# A helical minibinder for a CBS-domain protein from Chthonomonas calidirosea

The target, a predicted transcriptional regulator with C-terminal CBS domains (possibly one domain of it): MYVRELIRTHIPTASPEMSLQEVLDIMDIHQLVLVPIVRHDGTLLGTFGEENIERLLKEPSDTSAQQNDIALLINRDIPVLKEESSVEEAIGYVQRHGCHRLVVVDDKGKVVGLVSIVDIYRAKLGEKNARE

The starting 93-residue minibinder: SSSRRFFSRRVLRTIIRIIVRVIRRSGSRDEALREKAYRAVEALLSGEDPEEVARALLEVLESLLEELKDERGSEDYQEVRRAIQRLREELSR

The two are predicted to dock like this:
């Protein structure tokens, strides 16, 4: 099974020039727990998610008061999948990084969509339960 | 099927985002407030009891409202005030 079969496309993205407030608004409007951050040409730069929100609250109150620029707050060291990546490869990233959503890019590094590990497991479980 | 014990994770996430925005804009130095907010976010993400998360968020919001008392005309003040009202209504069911 390939990741392309489970990709959620047409996902909202954000740019590194956006403010923290703008990114949080995007996440709230679209009910997102993770937003890909992309350059103007659509290439993936990183992600912003609820773990970033936790970190923002954990930091000392004075050191980040001026860090409203999202570029300084995004996760850049993230696992990335291709459309032809196997489901097993995706599961391997989840086990290693503890992430529940993975960004999928094309051969040029442009964001195609997201894959949820829940959807991967549901699809595998649904194959076994179809006999019932 | 009933909505009476219901705390939408959507509502709680929205309130957390209000708290984050206000804390970052105000530059709050209240370490106890930030720690309480952090623990509430962690509890929500861990799937803990949403009512307990809501009570923790209410305490954070009430502290923020006090910090903003000289800015009653601000959008932040009004957002915090509305979030408090929403959580109090949910908790008083």
């Amino acid at each position: 099974m390939y990741v392309r079969e489970l990709i959620r496309t047409h996902i909202p993205t954000a740019s590194p020039e956006m403010s923290l407030q703008e990114v949080l608004d995007i996440m709230d409007i679209h009910q997102l727990v993770l937003v890909p951050i992309v350059r103007h040409d659509g290439t993936l730069l990183g992600t912003f998610g609820e773990e970033n929100i936790e970190r923002l609250l954990k930091e000392p109150s004075d050191t980040s008061a001026q860090q409203n620029d999202i570029a300084l707050l995004i996760n850049r060291d993230i696992p990335v999948l291709k459309e032809e990546s196997s489901v097993e490869e995706a599961i391997g990233y989840v086990q290693r990084h503890g992430c529940h959503r993975l960004v999928v890019v094309d051969d040029k590094g442009k964001v195609v969509g997201l894959v949820s590990i829940v959807d991967i497991y549901r699809a595998k479980l649904g194959e076994k339960n179809a006999r019932e | 099927s009933s909505s009476r014990r219901f705390f939408s994770r959507r509502v709680l996430r929205t309130i957390i985002r209000i708290i984050v925005r206000v804390i970052r804009r105000s530059g709050s130095r209240d370490e106890a407030l930030r720690e309480k907010a952090y623990r509430a976010v962690e509890a929500l993400l861990s799937g803990e009891d949403p009512e307990e998360v809501a009570r923790a968020l209410l305490e954070v919001l009430e502290s923020l409202l006090e910090e903003l008392k000289d800015e009653r005309g601000s959008e932040d003040y009004q957002e915090v005030r509305r979030a408090i009202q929403r959580l109090r209504e949910e908790l008083s069911r």

On the target, Leu20, Leu24, Met27, Ile53 and Leu57 offer nonpolar surface, flanked by Asp25, Asp28, Glu50 and Glu54. The binder meets this site with helix 1, rich in arginine, and helix 2. All structures are computed, and every effect on binding is inferred from a model's assessment of the interface, not measured. Each mutant is made from and compared with the reference, the best design so far.

## 1. Position 41

With p.Val41Ile, predicted affinity falls. Binder Val41, in helix 2, rests against target Glu54 and Leu57, whereas the mutant cannot be placed reliably on the target. Isoleucine adds only one carbon, which suggests little room to spare here.

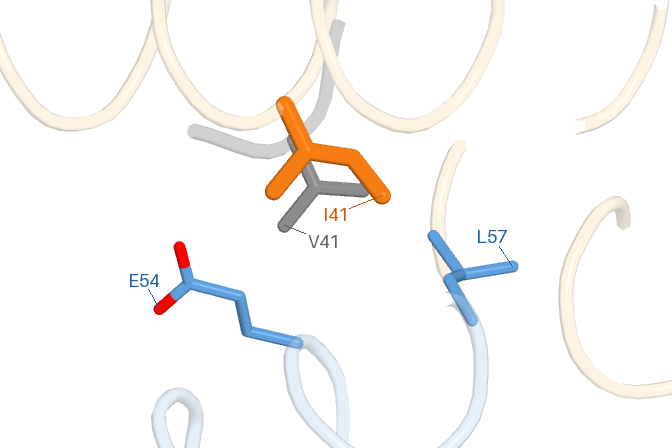
The p.Val41Ile substitution by target Glu54 and Leu57, with the old side chain gray, the new one orange and target residues blue. Dashes in these pictures mark polar contacts in a single prediction; the discussion ignores those that don't recur across predictions.

## 2. Positions 23 and 25

The pair p.Ile23Gln/p.Arg25Tyr is predicted to diminish binding. In helix 1 of the reference, Ile23 grazes target Leu57 and Arg25 hydrogen-bonds to target Gln21. The mutant's placement is uncertain, so its contacts cannot be read and neither substitution can be singled out.

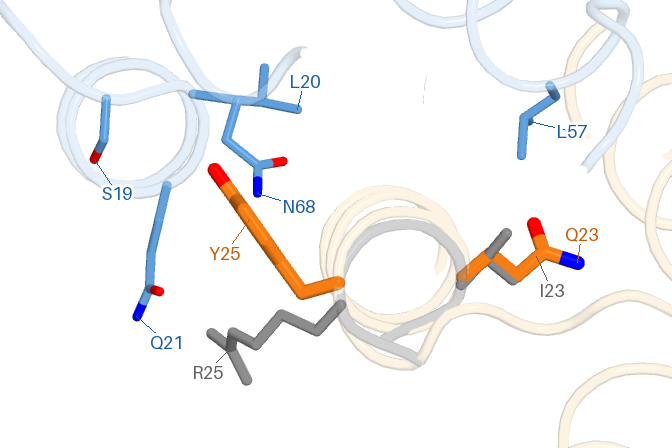
The p.Ile23Gln/p.Arg25Tyr mutant laid onto the reference pose, near target Leu20, Gln21 and Leu57.

## 3. Position 21

Predicted affinity falls with p.Arg21Tyr. Binder Arg21 lies along target Gln21 and Leu24 and forms a salt bridge with Asp25. The mutant has no dependable docked arrangement. Tyrosine offers nonpolar surface but no positive charge, so the loss of ion pairing is a plausible cause.

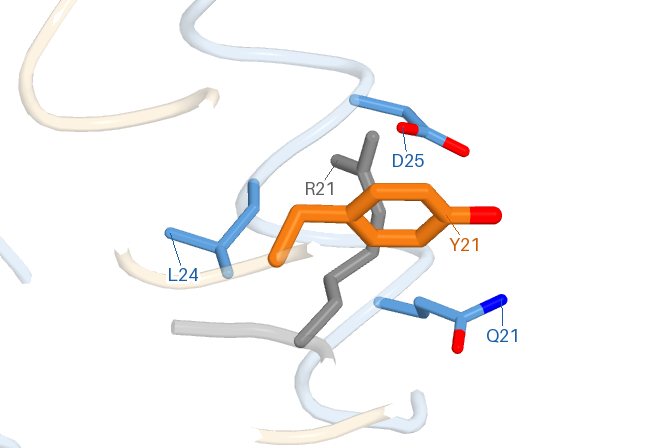
The p.Arg21Tyr substitution with target Gln21, Leu24 and Asp25.

## 4. Position 42

The substitution p.Glu42His is predicted to boost binding. Glu42, in binder helix 2, only brushes target Glu54, while histidine hydrogen-bonds to it. The benefit may come from that bond or from removing a negative charge beside an acidic residue. This mutant becomes the reference.

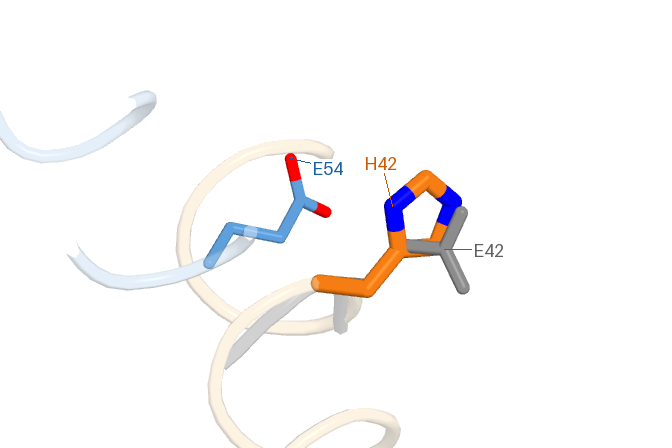
The p.Glu42His substitution beside target Glu54.

## 5. Position 45

Predicted affinity rises with p.Leu45Lys, which is carried forward. Binder Leu45 sets a nonpolar side chain against target Glu50 and Glu54. Lysine still lies against Glu54 and adds a salt bridge to it, probably a better match for this acidic patch. Elsewhere, binder Arg34 gains a hydrogen bond to the backbone of target Leu57, and binder Arg17 loses touch with target Leu24.

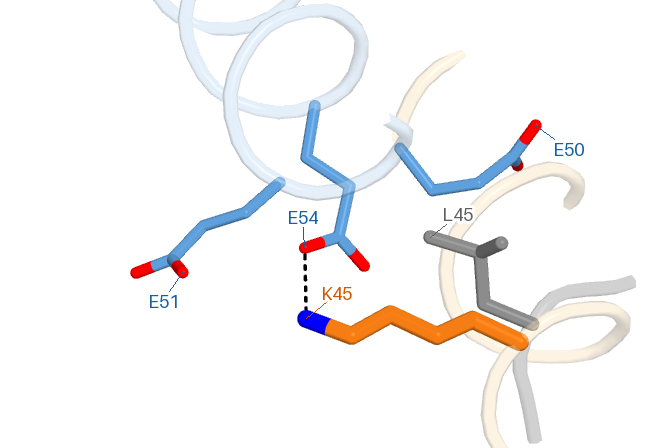
The p.Leu45Lys substitution facing target Glu50, Glu51 and Glu54.

## 6. Position 46

With p.Ser46Lys, predicted affinity is essentially unchanged, and the reference stands. Neither side chain at this helix 2 position makes lasting contact with the target, although binder Arg17 regains target Leu24. Added positive charge seems to offer little without a partner in reach.

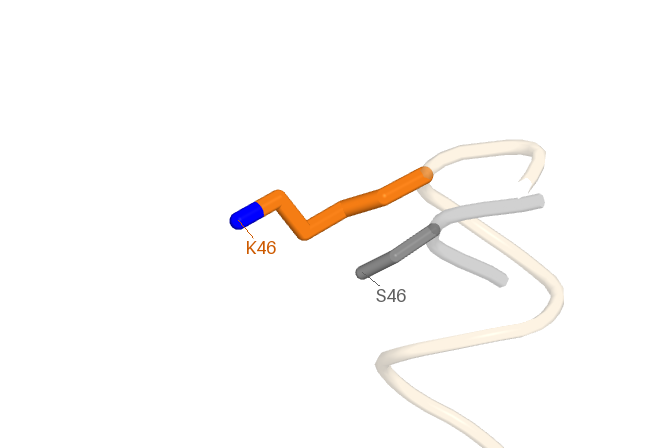
The p.Ser46Lys substitution, with no target residue close enough to draw.

## 7. Positions 10, 28, 38 and 42

Together, p.Arg10Asn/p.Ser28Asn/p.Tyr38Ala/p.His42Ser are predicted to boost binding, and all are kept. Binder Asn10 retains arginine's contact with target Gln31 and adds a hydrogen bond. The other changes shed contacts: the binder's loop residue 28 loses its backbone hydrogen bond to target Ser61, Ala38 touches target Lys58 but no longer Glu54, and Ser42 gives up histidine's bond to Glu54.

Elsewhere, binder Arg21 gains a salt bridge with target Asp28 and binder Arg17 meets target Leu24, while binder Thr14 loses its bond to Asp28 and Val41 leaves target Leu57. No single substitution can take the credit, but the histidine bond appears dispensable in this setting.

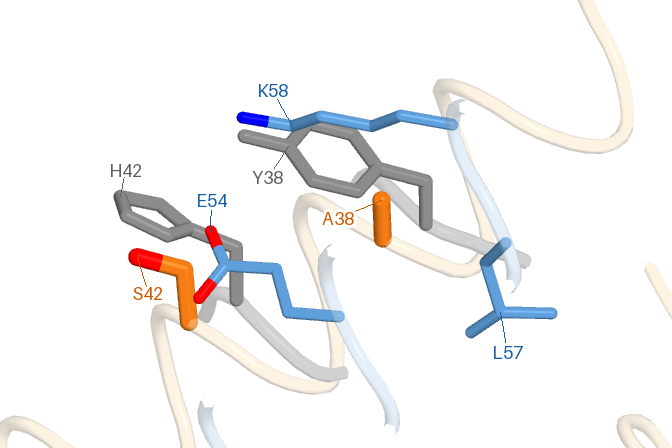
The p.Tyr38Ala/p.His42Ser substitutions near target Glu54, Leu57 and Lys58.

## 8. Position 27

Predicted affinity falls with p.Gly27Pro. Gly27, in the loop after binder helix 1, skims target Ser61 and Thr63, while proline makes no persistent contact. Binder Arg21 also loses target Leu24, and binder Arg25 its hydrogen bond to target Gln21. Proline's restricted backbone may reshape the loop and shift the neighboring helix.

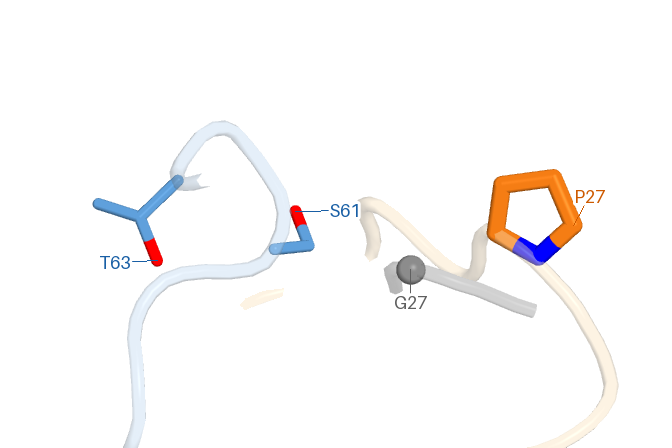
The p.Gly27Pro substitution near target Ser61 and Thr63.

## 9. Positions 24, 25, 38 and 45

The combination p.Arg24Lys/p.Arg25Phe/p.Ala38Val/p.Lys45Arg is predicted to diminish binding. Binder residue 24 moves from target Leu20 to Leu56, hydrogen-bonding to the backbone there and at Glu59. Binder Phe25 leans on target Gln21 in place of a hydrogen bond. In helix 2, Val38 adds target Glu54 and Leu57, and Arg45 keeps the Glu54 salt bridge while reaching Glu51.

However, binder Arg17 and Arg21 both lose target Leu24, and binder Val41 loses target Ile53. The new contacts may come at the expense of established ones.

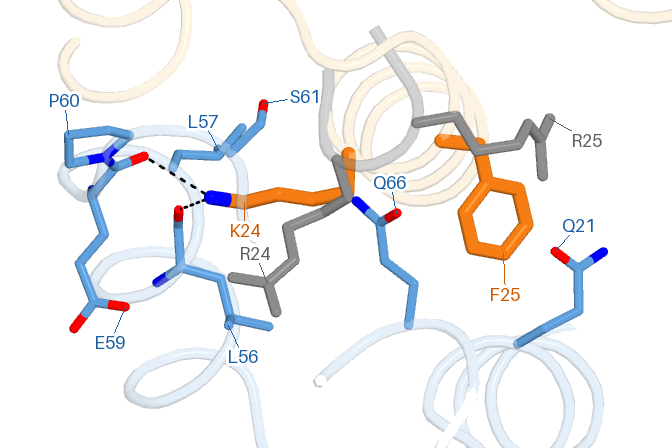
The p.Arg24Lys/p.Arg25Phe substitutions near target Gln21, Leu56 and Glu59.

## 10. Position 41

On the present reference, p.Val41Ile again makes predicted affinity fall. Both binder side chains touch target Ile53 and Glu54, so the contacts do not explain the difference. The same result in two backgrounds nevertheless supports a preference for the smaller valine.

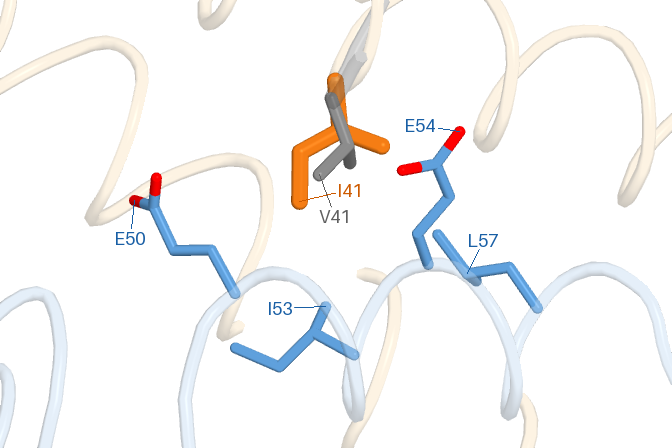
The p.Val41Ile substitution among target Glu50, Ile53, Glu54 and Leu57.

## 11. Positions 18 and 26

Predicted affinity rises with p.Ile18Ala/p.Ser26Thr, giving a new reference. Both positions lie in binder helix 1, and neither engages the target consistently before or after. The contacts offer no explanation, though an indirect effect on the helix is possible.

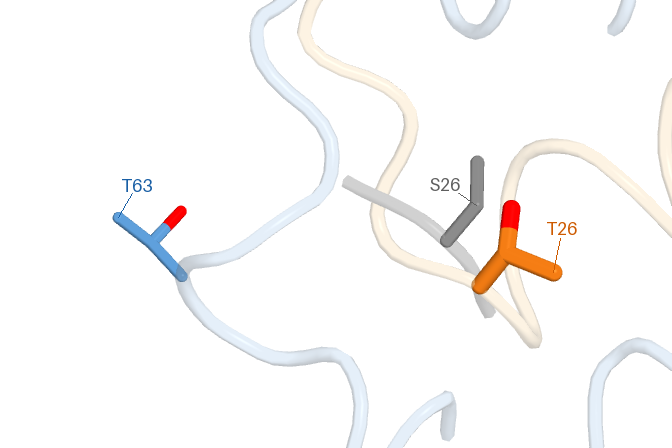
The p.Ser26Thr substitution near target Thr63.

## 12. Positions 17, 24, 25 and 44

With p.Arg17Gln/p.Arg24Ser/p.Arg25Tyr/p.Leu44Arg, predicted affinity falls sharply. Binder Arg17 spans target Leu24, Met27 and Asp28, forming a salt bridge with Asp28 and a hydrogen bond to the Leu32 backbone. Glutamine stays against Met27 and Asp28 and bonds to the latter's backbone, but loses the rest. Binder Ser24 gives up arginine's bond to target Asn68, and residue 25 remains marginal.

Binder Arg44 gains a salt bridge with target Glu50, but binder Arg13 loses its own. Stripping charge from helix 1 may contribute to the decline, though no substitution is isolated.

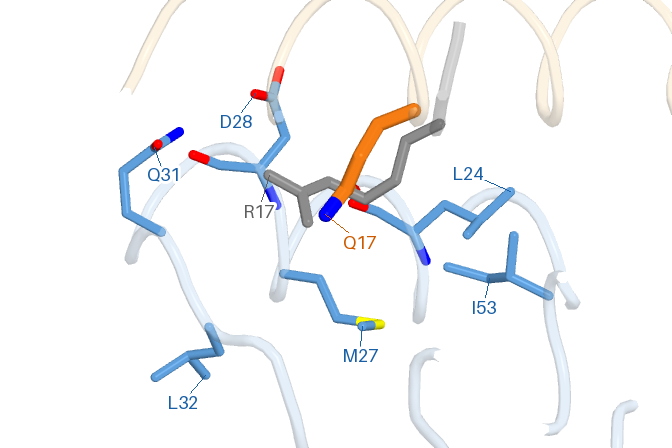
The p.Arg17Gln substitution near target Leu24, Met27, Asp28 and Leu32.

## 13. Positions 16, 21, 28 and 45

The set p.Ile16Met/p.Arg21Gln/p.Asn28Ser/p.Lys45Pro is predicted to diminish binding greatly. No trustworthy arrangement emerges for this mutant. In the reference, Ile16 and Asn28 make only glancing contacts, whereas Arg21 pairs with target Asp25 and Asp28, and Lys45 with target Glu54. Removing those binder charges is a likely cause, and proline could also distort helix 2.

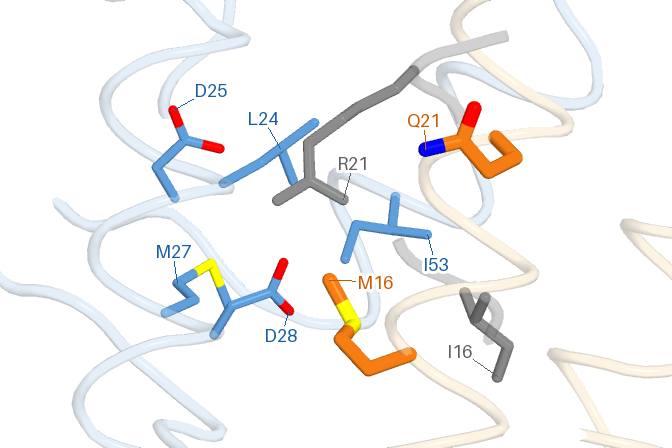
The p.Ile16Met/p.Arg21Gln substitutions laid onto the reference pose, near target Leu24, Asp25, Asp28 and Ile53.

## 14. Position 17

On its own, p.Arg17Asp makes predicted affinity fall steeply. Aspartate puts a negative charge beside target Asp28, where arginine forms a salt bridge, and no longer reaches target Leu24, Met27 or Leu32. Binder Arg21 also loses its hold on target Leu24 and Asp25. Repulsion and lost reach probably combine to unsettle this stretch of helix 1.

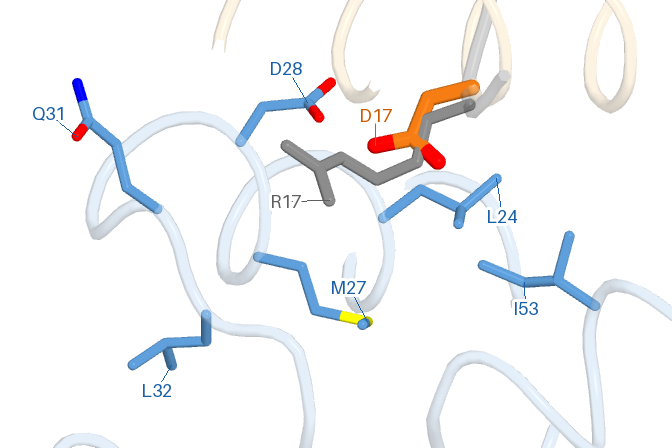
The p.Arg17Asp substitution near target Leu24, Met27, Asp28 and Leu32.

## 15. Positions 10, 17, 34 and 41

A large fall in predicted affinity follows p.Asn10Tyr/p.Arg17Lys/p.Arg34Ile/p.Val41Tyr. Binder Tyr10 still touches target Gln31. Binder Lys17 keeps the salt bridge with target Asp28 and adds Ile53, but loses the bond to the Leu32 backbone. In helix 2, Ile34 touches target Leu57 and Pro60 but forfeits arginine's bonds to the Leu57 and Glu59 backbone. Tyr41 spreads onto target Glu50 and Leu57, while binder Ala37 loses Leu57.

Lost backbone bonds and crowding at position 41 are both plausible causes, and this mutant cannot separate them.

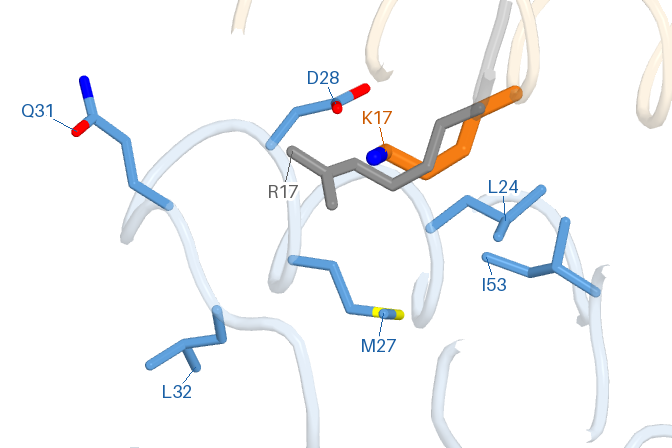
The p.Arg17Lys substitution near target Met27, Asp28, Leu32 and Ile53.

## 16. Positions 24 and 44

Predicted affinity holds about level with p.Arg24Val/p.Leu44Val, which is not adopted. Binder Val24 keeps contact with target Leu20 and trades the hydrogen bond to Asn68 for contact with Gln67. Binder residue 44 still only brushes target Glu50. Nearby, binder Arg34 swaps a backbone partner, target Glu59 for Leu56, and binder Arg29 bonds to the backbone of target Ser61. Arginine thus seems inessential at position 24.

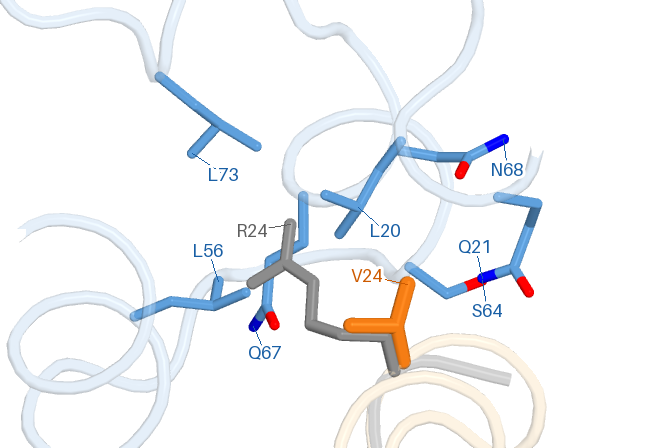
The p.Arg24Val substitution near target Leu20, Gln67 and Asn68.

## The resulting design and the target's preferences

The best design overall is mutant 11: SSSRRFFSRNVLRTIIRAIVRVIRRTGNRDEALREKAARAVSALKSGEDPEEVARALLEVLESLLEELKDERGSEDYQEVRRAIQRLREELSR

It carries p.Arg10Asn/p.Ile18Ala/p.Ser26Thr/p.Ser28Asn/p.Tyr38Ala/p.Glu42Ser/p.Leu45Lys. Its predicted affinity is far above that of the starting design, and its interface is modelled with confidence.

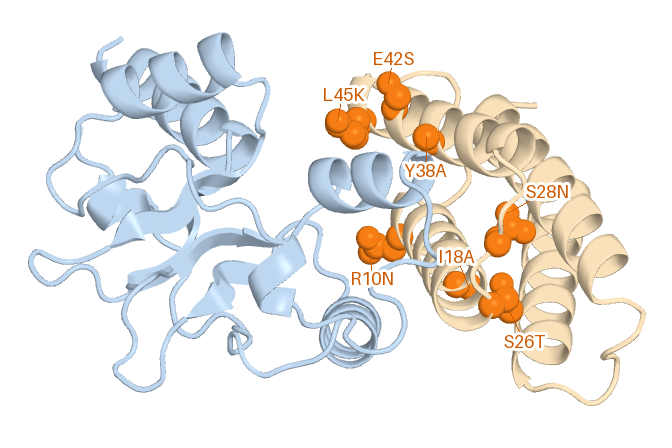
The final complex, with the target pale blue, the binder pale orange and side chains that differ from the start as orange spheres.

The predictions favor long, positive side chains that reach the target's carboxylates. Binder Arg17 and Arg21 cover target Leu24 while pairing with Asp28 and, for Arg21, Asp25. Binder Lys45 pairs with target Glu54, and binder Arg13 with target Glu50. Binder Arg17 and Arg34 also bond to the target's backbone, although the value of those bonds is not isolated.

Compact nonpolar residues occupy the space between: binder Val20 and Ala37 meet target Leu57, and binder Val41 meets target Ile53 and Glu54. Binder position 42 does better with a neutral polar residue than with glutamate, and position 24 appears to tolerate valine.

The predictions disfavor an acid at binder position 17, tyrosine at 21, proline at 27 and added bulk at 41. Extra positive charge out of the target's reach, as at 46, brings no expected gain.